Side-chain substitutions in a minibinder against a Providencia minor fimbrial subunit

The surface covered by the binder, on a minor fimbrial subunit from Providencia, comprised an exposed strand edge, the largely nonpolar side chains beside it, and neighbouring loops. The 79-residue minibinder paired its third strand with this edge.

Target sequence: MMKNKILFLALFTLLGSGSSLAAQNNVKVKGTLVNSPCIVMPSDKNVEVDFGDIRLLDIYDSGFLFPRKELTLVLSNCDLTIAKKMKVKISGAEHGQMPGYLALNGSDNPGLGIGVELTDGTEIKINQFSSLLPIVQQGKNELKFNTFLKATAESINNKQIKAGRVTATATFLFEYE

Starting binder sequence: SPETFTEIPVGNTTYIFNSKGQQVALRIPLGFPIRDFPEDRRRLLKALAETDNPTLIAHILLILEKVDREEKAAEEAAQ

A model of the two together, with the target as the first chain:
């Protein structure tokens, strides 16, 4: 279909009325309507905010009071005529000793995992959908999470945590209502 | 097929789309740097004790100062 110039003009009019073109969004995946009414990206501010060094001493002294690190997702071009709510599932390897926590890449710190919560402190267990979250405005919205380390009692009590960069891979799956 | 997905890596982020071009997921690395400042200091002090080279001594002392600043910053971030 060779409509490049017409496509550009139709795109501008579709953005003007084009939130209603979300009608192309009715394809189901996994038994729910998969609407992608937003474009989801990590915030540029996440890139500008370095995660500071975490002292091993603080991990042992705090027990379970690990520092929270904020993660912001930017929802762009949201179309409220398609969906007014969304839910998020964080897919990844689940920690074998801490259900609902993300397992780390590698094997150096088997007693550590990564937790994710909404900024109000509501935990999002790995591989489970969050509650429905409102998409509050047409166009640009933000979705904020806190990420944090979690340690088993054994790893703290026996001082088994090794220094180094610990990493995990999280896949944020979105469903809309 | 609606089960076909396109994954587009952009830096450390992967964007995941279904066959209709709709975004269904976002994959992000999460990372936390854990430091053992007493052990870092111990290694530097051991190296300092094992050398008479004045150039190496000066560098070790500068590195010790940097470690002290890094620890202070990490302590303040934990507040």
């Amino acid at each position: 279909m060779m409509k490049n110039k017409i496509l550009f003009l139709a795109l501008f009019t579709l953005l003007g009325s084009g939130s209603s073109l979300a009608a192309q969004n009715n394809v189901k995946v996994k038994g729910t309507l998969v609407n992608s009414p937003c474009i989801v990206m990590p915030s540029d501010k996440n890139v500008e905010v370095d995660f500071g060094d975490i002292r091993l001493l603080d991990i042992y002294d705090s027990g379970f009071l690990f520092p929270r690190k904020e993660l912001t997702l930017v929802l762009s071009n949201c179309d409220l005529t398609i969906a007014k709510k969304m839910k998020v599932k964080i897919s990844g390897a689940e920690h074998g000793q801490m259900p609902g926590y993300l397992a780390l890449n590698g094997s150096d710190n088997p007693g550590l995992g990564i937790g994710v919560e909404l900024t109000d402190g509501t935990e999002i267990k790995i591989n489970q959908f969050s509650s429905l979250l409102p998409i509050v405005q047409q166009g640009k919205n933000e979705l904020k999470f806190n990420t944090f380390l979690k340690a088993t009692a054994e790893s703290i009590n026996n001082k088994q945590i090794k220094a180094g960069r610990v990493t995990a891979t999280a896949t944020f799956l979105f469903e809309y209502e | 097929s609606p089960e076909t997905f396109t994954e587009i890596p952009v830096g450390n982020t992967t964007y995941i789309f279904n066959s209709k071009g709709q975004q269904v997921a976002l994959r992000i690395p999460l990372g936390f740097p854990i430091r053992d400042f007493p052990e870092d200091r111990r290694r530097l002090l051991k190296a300092l004790a094992e050398t008479d080279n004045p150039t190496l001594i000066a560098h070790i002392l500068l590195i010790l100062e940097k470690v002290d600043r890094e620890e202070k910053a990490a302590e303040e971030a934990a507040q």

All structures and changes in binding were computed, and none was tested experimentally. Each step altered the parent sequence, meaning the best binder up to that point, and substitutions were carried forward only where stated.

For Gln23→Met/Ile34→Ser, the computed outcome was weaker binding. Both positions lay in binder loops. Gln23 had hydrogen-bonded to the backbone of target Val40, while Ile34 had nestled among target Leu56, Ile59, Leu149, Ala163 and Val166. Methionine lacks the amide and serine offers little nonpolar surface, so either loss could have mattered.

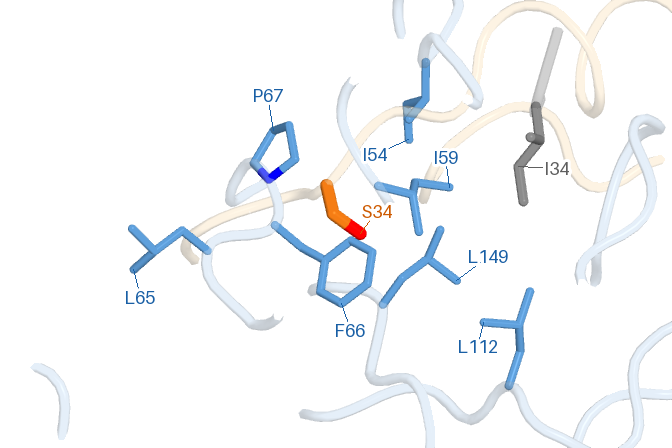
Ile34→Ser overlaid on the parent pose near target Ile54, Ile59 and Leu149, with the old side chain gray, the new one orange and target residues blue. Throughout, dashed lines are the polar contacts of just the one model drawn; the discussion ignores those that don't recur across predictions.

The Gln23→Leu/Leu26→Phe variant was predicted to engage the target less strongly than the parent sequence. Binder Leu26, on the pairing strand, had rested against target Met41, Pro42 and Phe174. A phenyl ring may have crowded this site, but its effect could not be separated from the loss of glutamine.

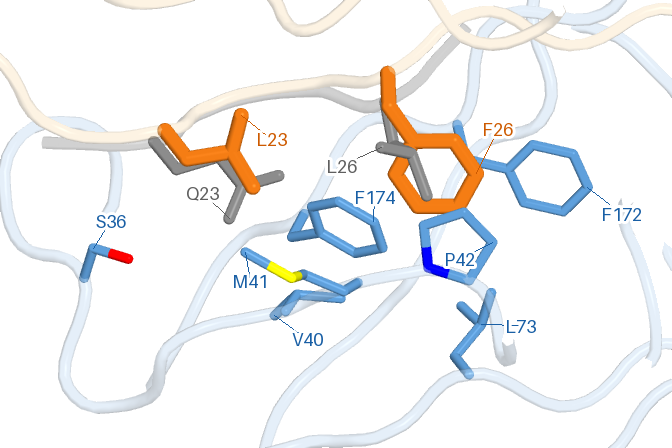
Gln23→Leu/Leu26→Phe with target Val40, Met41, Pro42 and Phe174.

I read the prediction for Val24→Asp/Glu71→Asp as a loss for binding. Binder Val24 had paired through its backbone with target Phe174, whereas Glu71, in the binder's second helix, had only grazed target Arg55. Aspartate suits strands poorly and may have loosened the pairing, although no reliable model of the variant complex was available to show this.

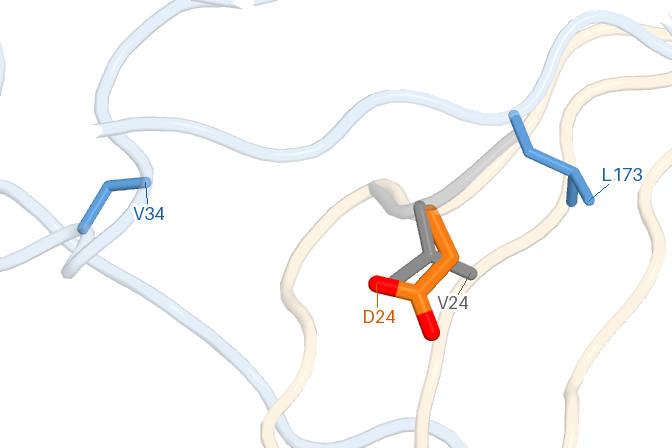
Val24→Asp beside target Val34 and Leu173.

Against this target, Leu26→Gln/Ile34→Phe was modelled as unfavorable. The step put a polar amide where leucine had met target Met41, Pro42 and Phe174, and a bulky ring where isoleucine had met target Leu56 and Leu149. Either nonpolar contact could have suffered.

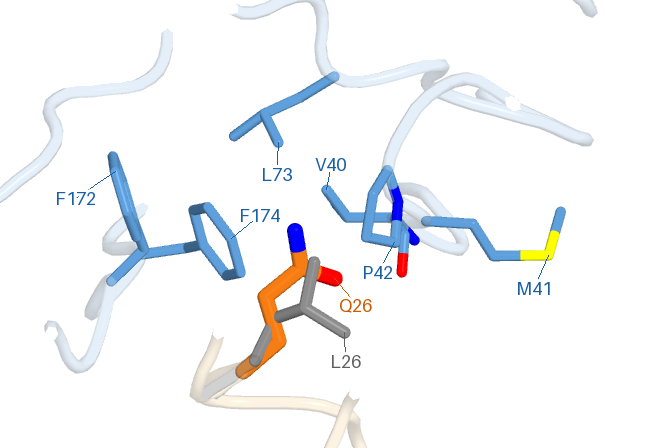
Leu26→Gln with target Met41, Pro42, Phe172 and Phe174.

Gln23→Leu alone was expected to weaken binding. Leucine could in principle still lean on target Val40, but its side chain could not hydrogen-bond to that residue's backbone as glutamine had. This suggested that the polar contact was useful, and that its loss had contributed to the earlier paired results.

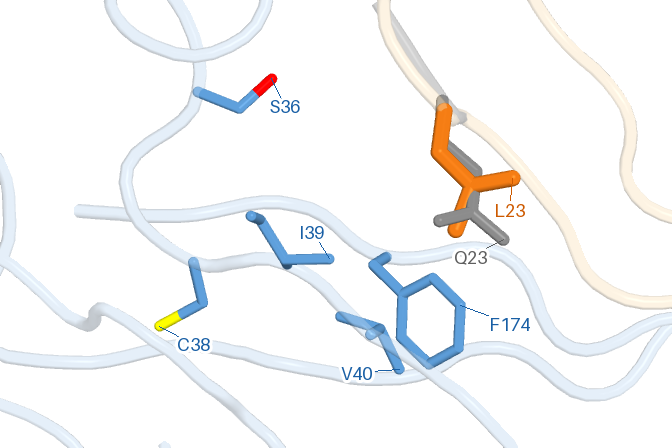
Gln23→Leu near target Ser36, Ile39 and Val40.

Computation gave weaker binding for Phe32→Thr/Glu75→Phe. Binder Phe32, in the loop after the pairing strand, had lain against target Ile54, Lys69, Ile114 and Thr147 to Leu149, and the binder's helical Glu75 had touched target Arg55. Threonine would cover less of that patch, and phenylalanine removed a negative charge near the arginine, so both were plausible causes.

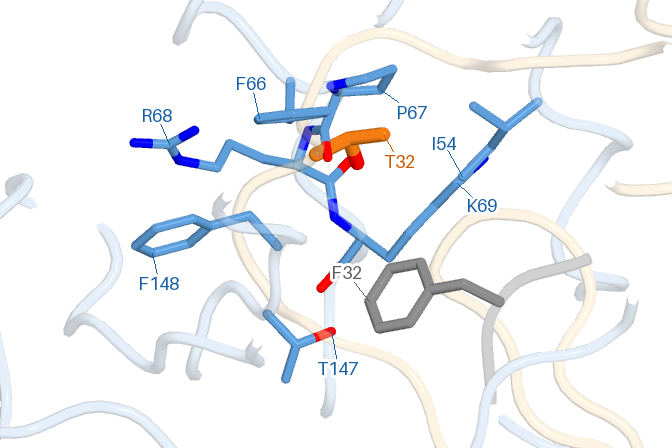
Phe32→Thr overlaid on the parent pose, with target Ile54, Lys69, Thr147 and Phe148.

The Ile34→Arg variant was modelled as holding the target less tightly than the parent sequence. A long, charged side chain replaced one that had sat among target Leu56, Ile59 and Leu149. Together with the serine and phenylalanine variants, this suggested that the site preferred a compact aliphatic residue in this pose.

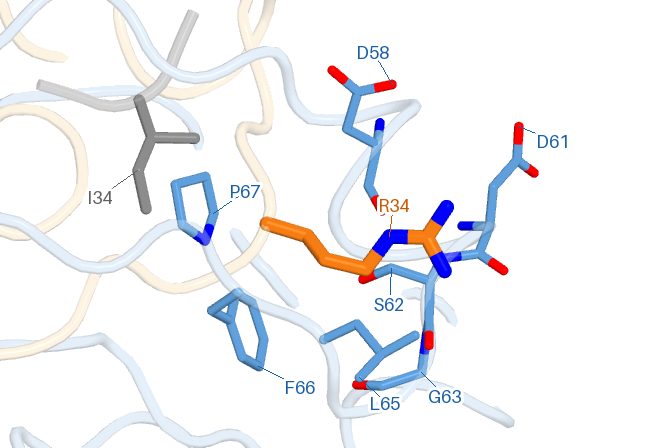
Ile34→Arg overlaid on the parent pose, near target Asp58, Asp61 and Phe66.

As I interpreted the calculation, Gln23→Tyr/Arg35→Glu was a setback for binding. Arg35, in the binder's loop, had formed a salt bridge with target Asp53, which glutamate would be expected to repel. Tyrosine also replaced the amide that had bonded to target Val40, so the charge reversal could not be assigned sole responsibility.

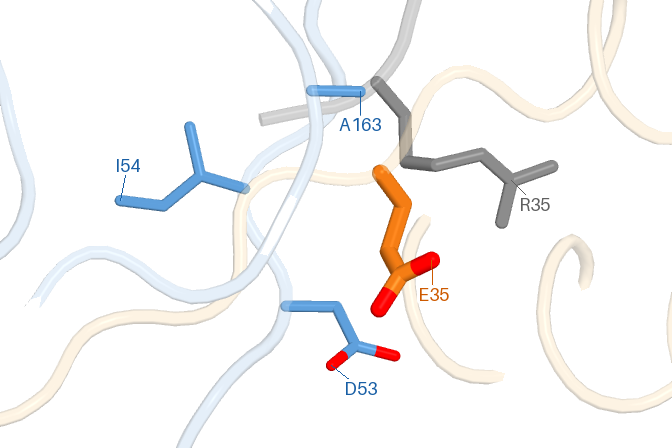
Arg35→Glu with target Asp53, Ile54 and Ala163.

The predicted effect of Gln23→Arg/Phe32→Asn on binding was strongly unfavorable. Arginine may have been too long to reproduce glutamine's hydrogen bond to target Val40, while the small, polar asparagine was unlikely to replace the ring's packing against target Ile54, Ile114 and Leu149.

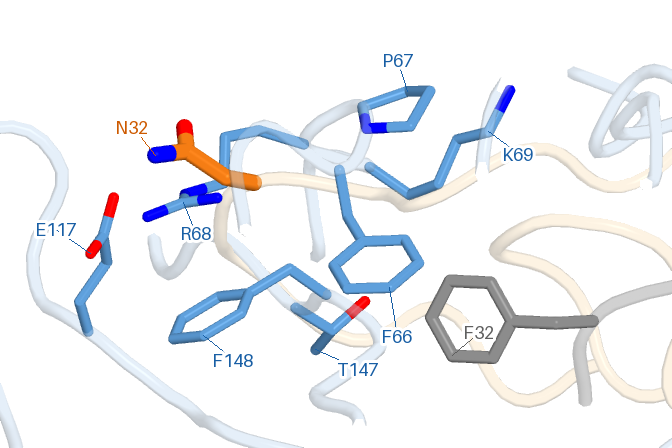
Phe32→Asn overlaid on the parent pose, near target Lys69, Thr147 and Phe148.

Phe32→Leu was expected to reduce binding. Leucine retained nonpolar character but was smaller than the ring that had spanned target Ile54, Ile114 and Phe148. Hydrophobicity alone therefore seemed insufficient to stand in for phenylalanine on that patch.

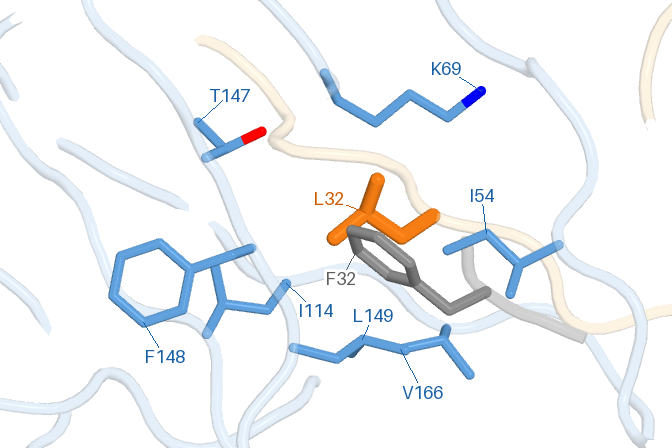
Phe32→Leu among target Ile54, Ile114, Phe148 and Leu149.

For Thr13→Val/Phe32→Pro, the computed result was tighter binding, and this variant became the parent sequence. Val13, on the binder's second strand, touched target Pro42 as threonine had. Binder Pro32 met target Arg165 instead of the former patch, and the pose shifted. Binder Leu26 gained contact with target Val40, binder Leu30 exchanged target Thr147 and Ala170 for Val49 and Ala168, and binder Pro33 lost its backbone hydrogen bond to target Ile54. Unlike the earlier replacements for Phe32, proline restricts the backbone and may have favored a different seating of the loop. Valine may also have suited the nonpolar ring of target Pro42, and neither substitution was examined alone.

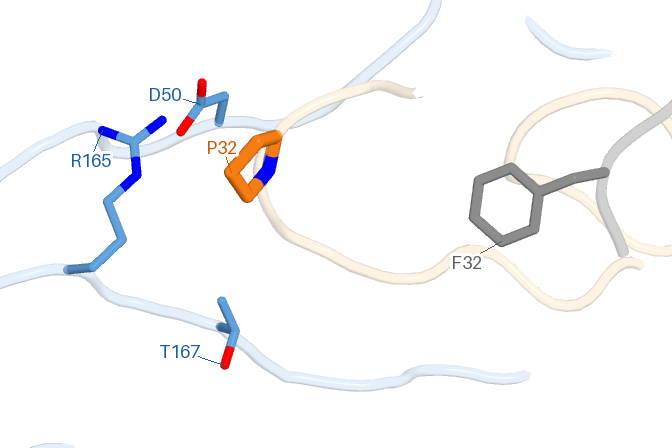
Phe32→Pro with the old binder overlaid on the new pose, beside target Asp50, Arg165 and Thr167.

The Leu26→Lys/Pro33→Ile variant was predicted to engage the target far less strongly than the new parent sequence. Binder Leu26 had contacted target Val40, Met41, Pro42 and Phe174, an unpromising environment for a charge. Replacing Pro33, which had rested on target Glu48, may also have relaxed the binder's loop.

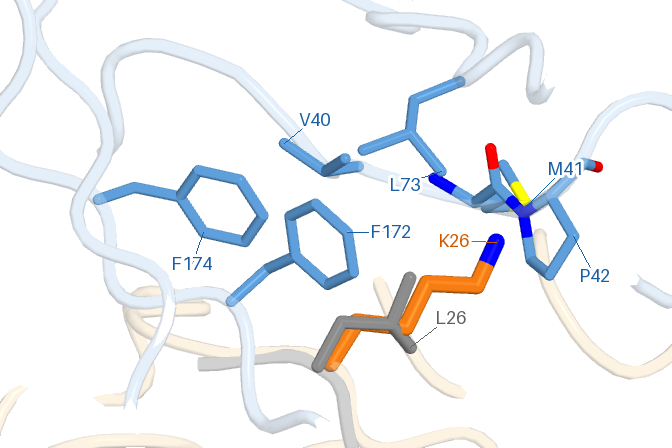
Leu26→Lys overlaid on the parent pose, with target Val40, Met41, Pro42 and Phe174.

I took Tyr15→Arg/Leu30→Lys to be a large loss in predicted binding. Tyr15, on the binder's second strand, had lain against target Met41, and Leu30, on its third, against target Val49, Ile114 and Ala168. Both substitutions brought charge to nonpolar contacts, where shedding water would probably have been costly.

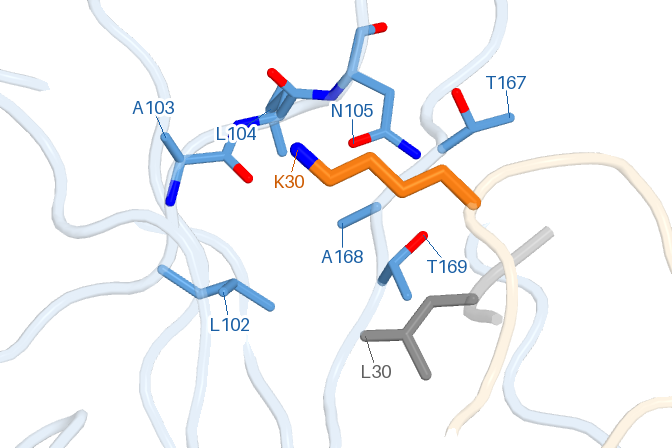
Leu30→Lys overlaid on the parent pose, near target Leu102, Asn105 and Ala168.

At this interface, Lys66→Glu was computed to be highly unfavorable. From the binder's second helix, Lys66 had reached across target Met41 and Pro42, hydrogen-bonded to the latter's backbone and formed a salt bridge with target Asp44. Glutamate could supply neither polar interaction and would face a like charge, which probably explained the size of the loss.

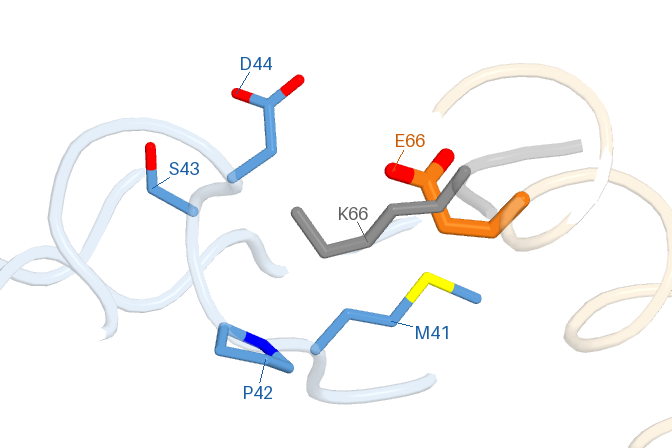
Lys66→Glu with target Met41, Pro42, Ser43 and Asp44.

Pro29→Tyr was expected to improve binding greatly, and it was carried forward. Proline, in the binder's pairing strand, had only brushed target Ala168 and Thr169, whereas tyrosine lay against target Thr167. The ring added contact surface, and removing proline may have allowed a more regular strand. Binder Leu26 meanwhile lost its contacts with target Val40, Met41 and Pro42, so contacts alone did not fully explain so large a gain.

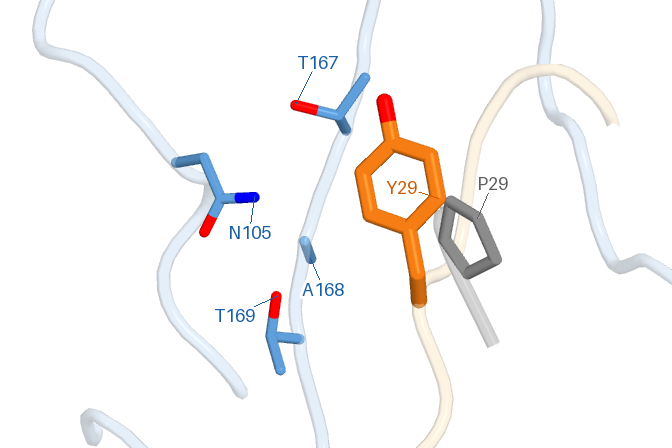
Pro29→Tyr beside target Asn105, Thr167, Ala168 and Thr169.

The best design overall carried Thr13→Val/Pro29→Tyr/Phe32→Pro. It was predicted to bind far better than the starting sequence, and its interface was modelled with confidence.

Final binder sequence: SPETFTEIPVGNVTYIFNSKGQQVALRIYLGPPIRDFPEDRRRLLKALAETDNPTLIAHILLILEKVDREEKAAEEAAQ

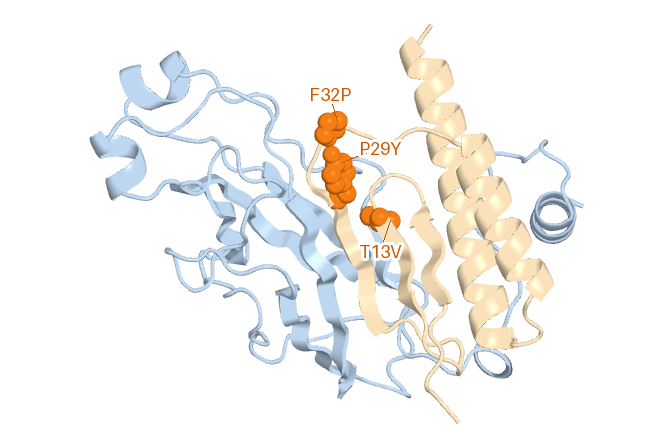
The whole final complex, with the target pale blue, the binder pale orange and side chains that differ from the start as orange spheres.

Taken together, the predictions favored a binder strand whose Val24, Leu26, Ile28 and Leu30 paired through the backbone with target Phe174, Phe172, Ala170 and Ala168, respectively. Aliphatic side chains suited these positions, although Ile28 was never varied, and tyrosine was much preferred to proline at binder position 29. Valine at 13 and proline at 32 were favored as a pair, and binder Tyr15 covered target Met41. The best-supported polar features were glutamine at binder position 23, bonded to the backbone of target Val40, and lysine at 66, facing target Asp44.

The predictions argued against an acidic residue at binder position 66 and against losing the amide at 23. On the evidence of paired substitutions only, they also disfavored charge at 15, 24, 26 or 30, and glutamine or phenylalanine at 26. Ile34 and Arg35 appeared worth preserving in the starting pose, but these binder residues lay outside the final interface, which rested on the nonpolar paired strand and the polar contacts beside it.